Researcher: The target is a HutD-family protein from Bdellovibrio bacteriovorus, with this sequence: MIQLLKSSSYQRMPWKNGLGVTDQIDLAASEIKSSQPYAWRLSSALVAASNPFSIFEGYNRLLSVVEGDGLILNQNPLLPLQVCEFSGDDHTDCQLIGSPVRDLGLIFNPKTHRARMQFHTLPNVSESVFSLREEIQFFYVVQGKMRMAGQTAEAQDCFKLTQETQVKIQNTGSETLGYYQISLSHI

The starting nanobody, numbered sequentially along its chain, is: EVQLVESGGGLVQPGGSLRLSCAASDYTFNALNMGWYRQAPGKGREFVAAIFRSGDTAYADSVKGRFTISRDNSKNTVYLQMNSLRAEDTAVYYCAARLSVLSPGDYWGQGTQVTVSS

Modeller: All structures and binding outcomes here are computed predictions, not measurements.

Researcher: What happens with Arg53Lys and Asp56Lys in the binder's CDR2?

Modeller: The starting design has no reliable placement on the target, so neither original residue has known partners. Predicted binding is reduced. The variant, with added positive charge, is also unplaced, leaving no contacts to explain why.

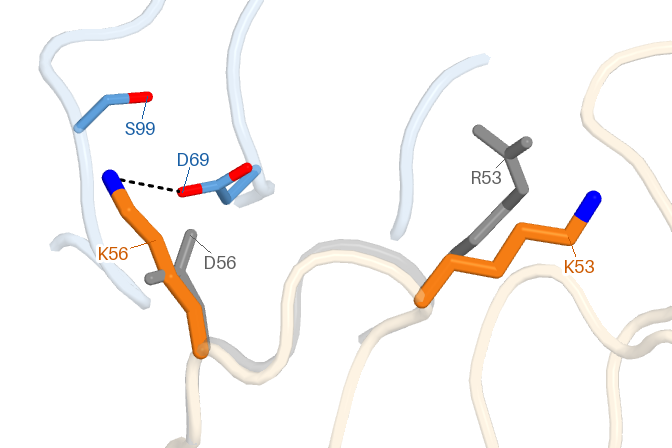
Arg53Lys and Asp56Lys with target Asp69 and Ser99, showing old side chains in gray, new ones in orange and target residues in blue. Dashes in these pictures mark polar contacts in a single prediction; a bond that most other predictions lack is treated as absent in the text.

Researcher: And Tyr59Phe, also in CDR2?

Modeller: Tyr59 likewise has no established contacts. Removing its hydroxyl is predicted to be deleterious. The binding position remains uncertain, so the cause is unclear.

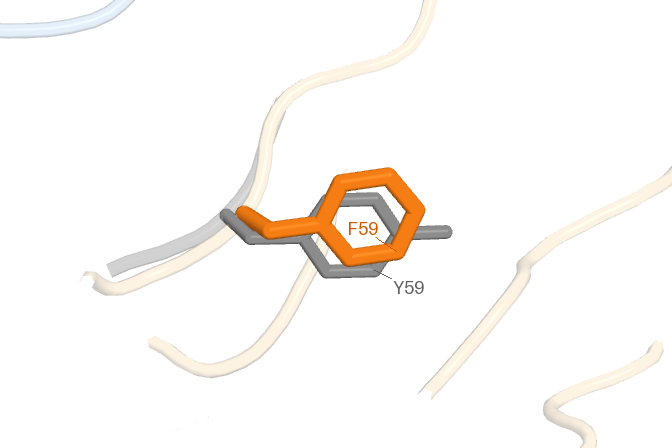
Tyr59Phe, with no target residue close enough to be drawn.

Researcher: What about Arg98Ser with Ser100Asn in CDR3?

Modeller: Neither has a defined partner in the parent, which is still the starting design. The modelled interaction gets weaker, and no dependable arrangement emerges to show why.

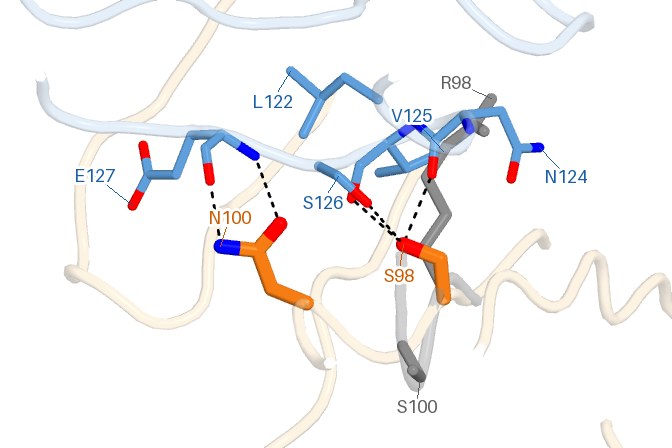
Arg98Ser and Ser100Asn with target Leu122, Asn124, Val125, Ser126 and Glu127.

Researcher: And Arg98Ser alone?

Modeller: This shortens the same arginine and removes its charge while keeping Ser100. Predicted binding is weaker. The variant remains unplaced, but it shows that losing Arg98 is unfavorable by itself.

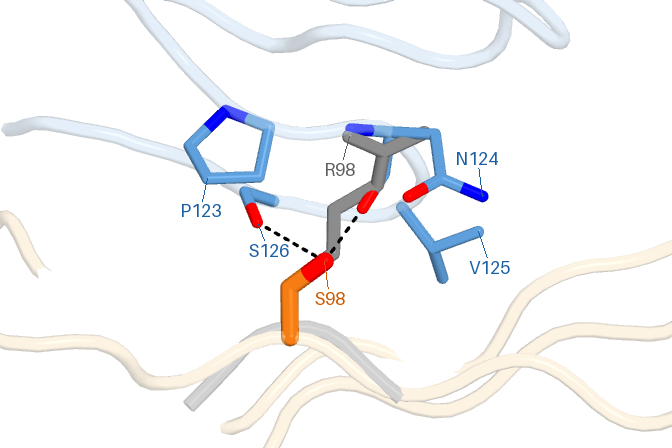
Arg98Ser with target Pro123, Asn124, Val125 and Ser126.

Researcher: How do Arg53Tyr in CDR2 and Val101Leu in CDR3 fare?

Modeller: Neither original residue has contacts to go by. The modelled interface improves, and this variant becomes the parent. The binder now has a defined position. Tyr53 rests against target Gln143 and Ala155, and hydrogen-bonds to Glu175, to the Gly144 backbone and, through its own backbone, to Glu67. Binder Leu101 lies against target Phe119, Gln143 and Gly178. An aromatic ring and a longer hydrophobic side chain plausibly cover this surface better, though their contributions cannot be separated.

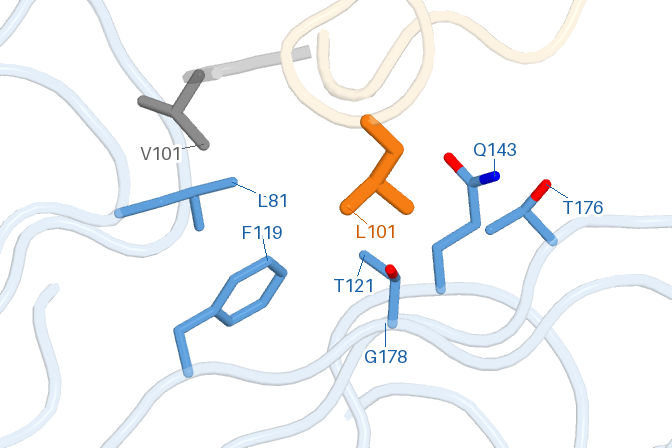
Val101Leu with target Leu81, Phe119, Thr121, Gln143, Thr176 and Gly178.

Researcher: What about Leu32Asn in CDR1 with Asp106Asn in CDR3?

Modeller: Neither original residue touches the target consistently. Predicted binding is stronger, and both substitutions are carried forward. Asn32 grazes target Glu67 and Gln143, and Asn106 grazes Asp69. The binder also shifts: its Phe52 leaves target Gly68 and gains Leu46, Pro100 and Arg102, while Tyr53 loses Gln143 and its bond to Gly144. Removing a negative charge near Asp69 may help, as may the reseated phenylalanine, but neither substitution is tested alone.

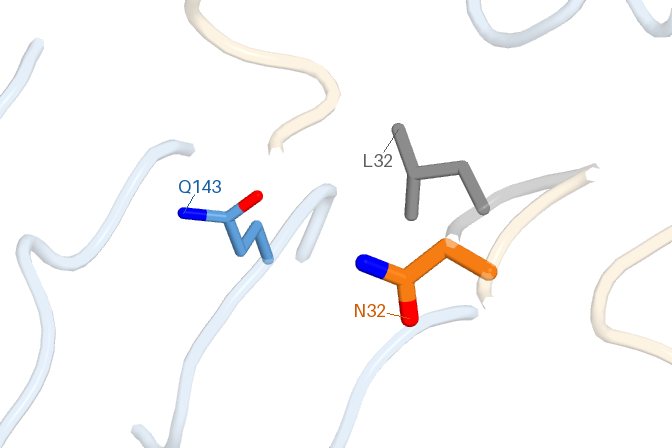
Leu32Asn with target Gln143.

Researcher: What does Leu102Tyr do in CDR3?

Modeller: Binder Leu102 sits against target Phe119, Gln143, Thr176 and Gly178. The substitution is predicted to be roughly neutral, so the parent stays. Tyr102 contacts and hydrogen-bonds to target Thr121, and binder Leu101 gains Thr121 and Gln143 but loses Glu67. Binder Arg98 also loses its salt bridge to Asp69, and Ser100 its hydrogen bond to Gln143. The gains and losses seem to cancel.

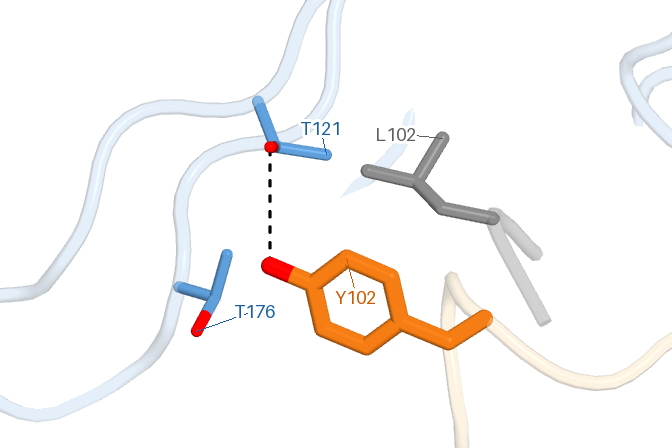
Leu102Tyr with target Thr121 and Thr176.

Researcher: And Thr57Gly in CDR2 with Ser100Gln in CDR3?

Modeller: Thr57 only brushes target Leu46, while Ser100 hydrogen-bonds to Gln143. The modelled interface deteriorates sharply. The binder no longer settles reliably on the target. Glutamine may be too long to reproduce serine's bond, or glycine may loosen CDR2.

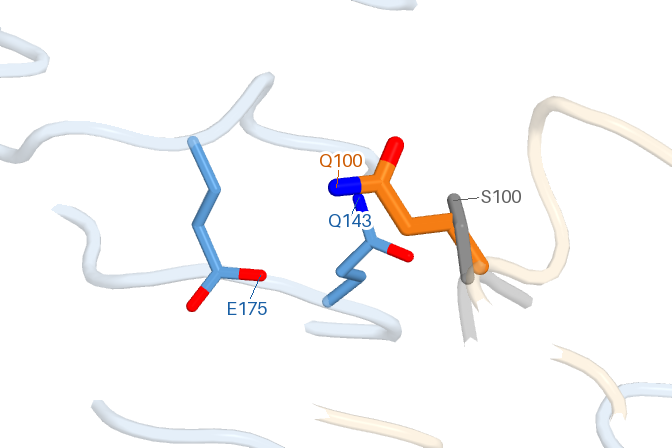
Ser100Gln with target Gln143 and Glu175.

Researcher: How about Arg98Met with Ser100Thr?

Modeller: Arg98 forms a salt bridge with target Asp69 and a hydrogen bond to the Gly68 backbone, and Ser100 bonds to Gln143. Predicted binding is greatly reduced, with no trustworthy placement left. Methionine cannot make arginine's polar contacts, and threonine's extra methyl group might crowd the loop. Either could be responsible.

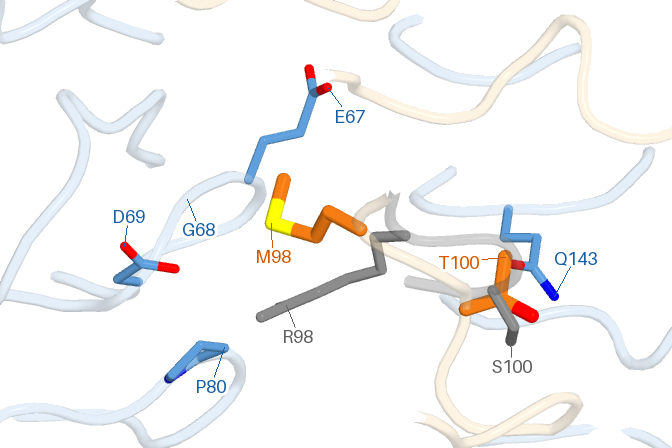
Arg98Met and Ser100Thr with target Glu67, Gly68, Asp69, Pro80 and Gln143.

Researcher: What comes of Phe52Met together with Leu102Met?

Modeller: Phe52 lies against target Leu46, Glu67, Pro100, Val101 and Arg102, while binder Leu102 covers Phe119, Gln143, Thr176 and Gly178. The modelled interaction gets much weaker, and the binding position becomes uncertain. Methionine is hydrophobic too, but its flexible chain may not fill these sites as a flat ring or a branched leucine does. The blame cannot be divided between the two.

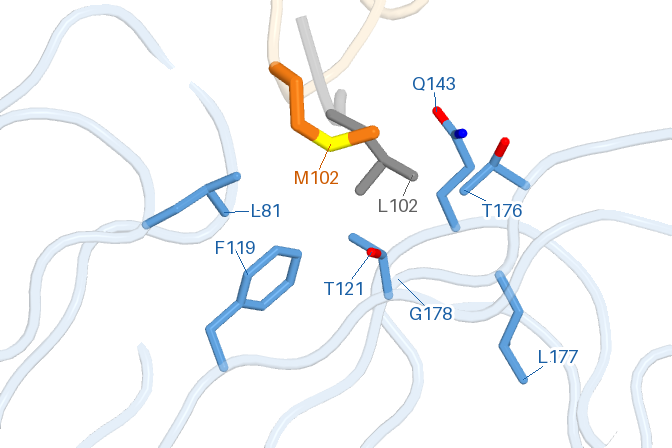
Leu102Met with target Leu81, Phe119, Thr121, Gln143, Thr176, Leu177 and Gly178.

Researcher: And Ser54Gly in CDR2?

Modeller: Ser54 makes only glancing contact with target Arg102 and Gln156. The substitution is predicted to be beneficial and joins the parent. Gly54 has no lasting contact itself, but neighboring Tyr53 gains a hydrogen bond from its backbone to Gln156. Glycine's conformational freedom may let the loop sit more comfortably.

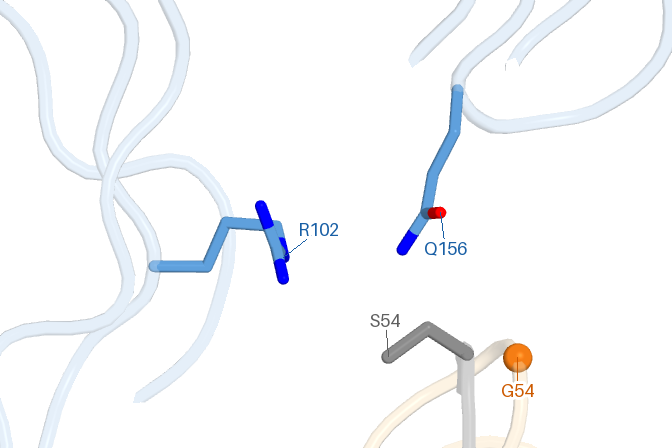
Ser54Gly with target Arg102 and Gln156.

Researcher: What does Arg98Ile do?

Modeller: In this parent, Arg98 just skims target Gly68 and Pro80, without the earlier salt bridge. Predicted binding is far weaker, and the binder loses its defined position. Such light contacts do not explain that. Since serine and methionine variants also fare poorly, arginine may support the shape of CDR3 or offer useful charge near the acidic Glu67 and Asp69.

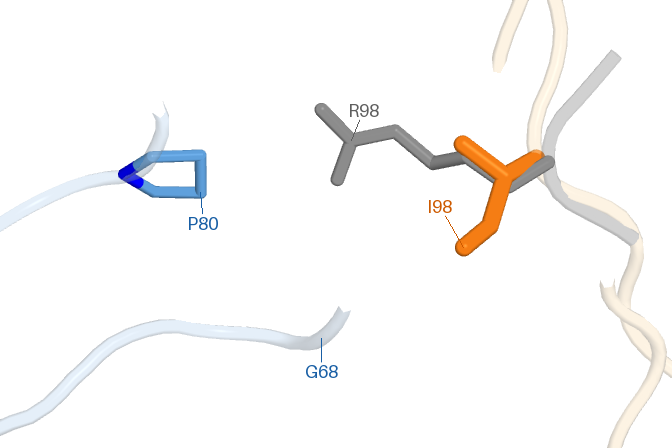
Arg98Ile with target Gly68 and Pro80.

Researcher: What about Thr57Ile in CDR2 with Ser103Ile in CDR3?

Modeller: Thr57 lightly touches target Leu46, and Ser103 has no regular partner. Predicted binding is improved, so both are kept. Neither isoleucine contacts the target steadily. Binder Asp56 is no longer close to the like-charged target Asp23, while Tyr53 loses its bond and packing with Gln156. Less repulsion may contribute, but the contacts explain little and do not single out either substitution.

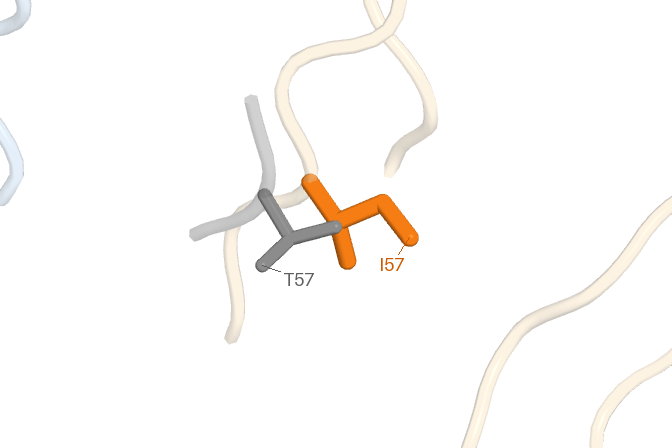
Thr57Ile, with no target residue close enough to be drawn.

Researcher: How does Phe52Thr fare?

Modeller: Phe52 now rests on target Leu46, Glu67, Pro100 and Val101. The substitution is predicted to be strongly deleterious, and no reliable placement survives. A small polar side chain probably leaves this largely hydrophobic patch uncovered. This time the loss traces to position 52 alone.

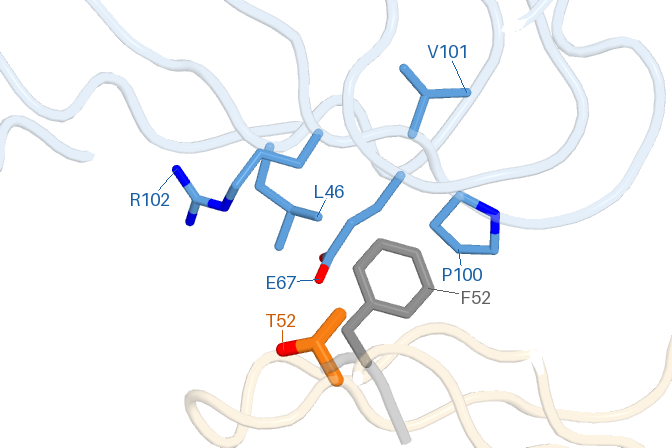
Phe52Thr with target Leu46, Glu67, Pro100, Val101 and Arg102.

Researcher: And Phe52Pro with Leu101Phe?

Modeller: Phe52 covers that same patch. Binder Leu101 sits against target Glu67 and Val142, with its backbone hydrogen-bonded to Gln143. The modelled interface deteriorates severely, leaving the binder's position unresolved. Losing the aromatic ring at 52 could be enough, as with threonine, and proline also constrains the backbone. Phenylalanine may be too bulky at 101, but this pair cannot establish that.

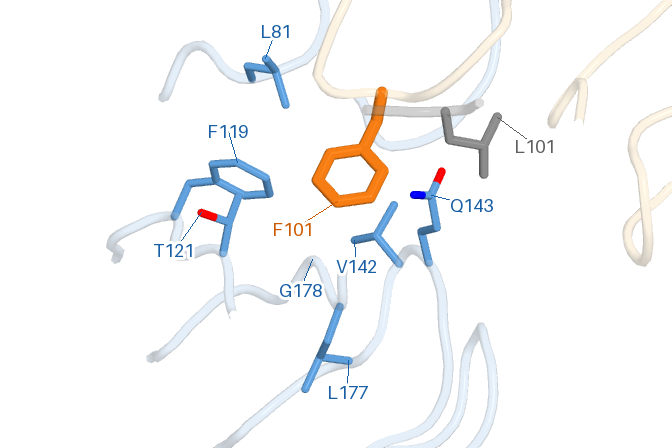
Leu101Phe with target Leu81, Phe119, Thr121, Val142, Gln143, Leu177 and Gly178.

Researcher: Which design is best overall?

Modeller: The one carrying Leu32Asn, Arg53Tyr, Ser54Gly, Thr57Ile, Val101Leu, Ser103Ile and Asp106Asn. Its predicted binding is far stronger than the starting design's, though confidence in the interface is only moderate. Its sequence is: EVQLVESGGGLVQPGGSLRLSCAASDYTFNANNMGWYRQAPGKGREFVAAIFYGGDIAYADSVKGRFTISRDNSKNTVYLQMNSLRAEDTAVYYCAARLSLLIPGNYWGQGTQVTVSS

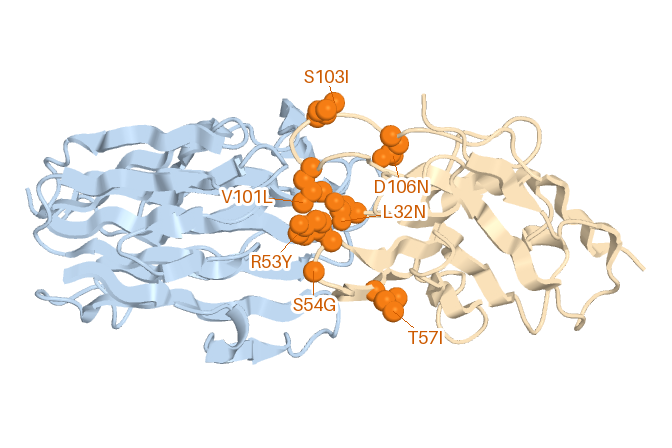
The whole final complex, with the target pale blue, the binder pale orange and side chains that differ from the start as orange spheres.

Researcher: What does this target want from a binder?

Modeller: The predictions favor hydrophobic coverage of two patches. On one, binder Phe52 supplies an aromatic ring against target Leu46, Glu67, Pro100 and Val101, while framework Phe47 and CDR2 Ala58 also meet Pro100. On the other, binder Leu101 contacts target Glu67 and Val142, and Leu102 contacts Gln143, Thr176 and Gly178. Tyrosine is tolerated at 102 without a clear gain.

Polar contacts accompany that packing. Target Gln143 hydrogen-bonds to the binder's small Ser100 and the Leu101 backbone. Binder Tyr53 rests on target Ala155 and bonds through its backbone to Glu67, framework Tyr37 bonds to target Asp69, and binder Asp56 forms a salt bridge with target Arg102.

The predictions also favor glycine at binder position 54 and keeping Arg98, despite their lack of steady final contacts. They argue against replacing Phe52 or Arg98 and, less certainly because those substitutions come in pairs, against enlarging Ser100 or leaving acidic side chains near the target's aspartates.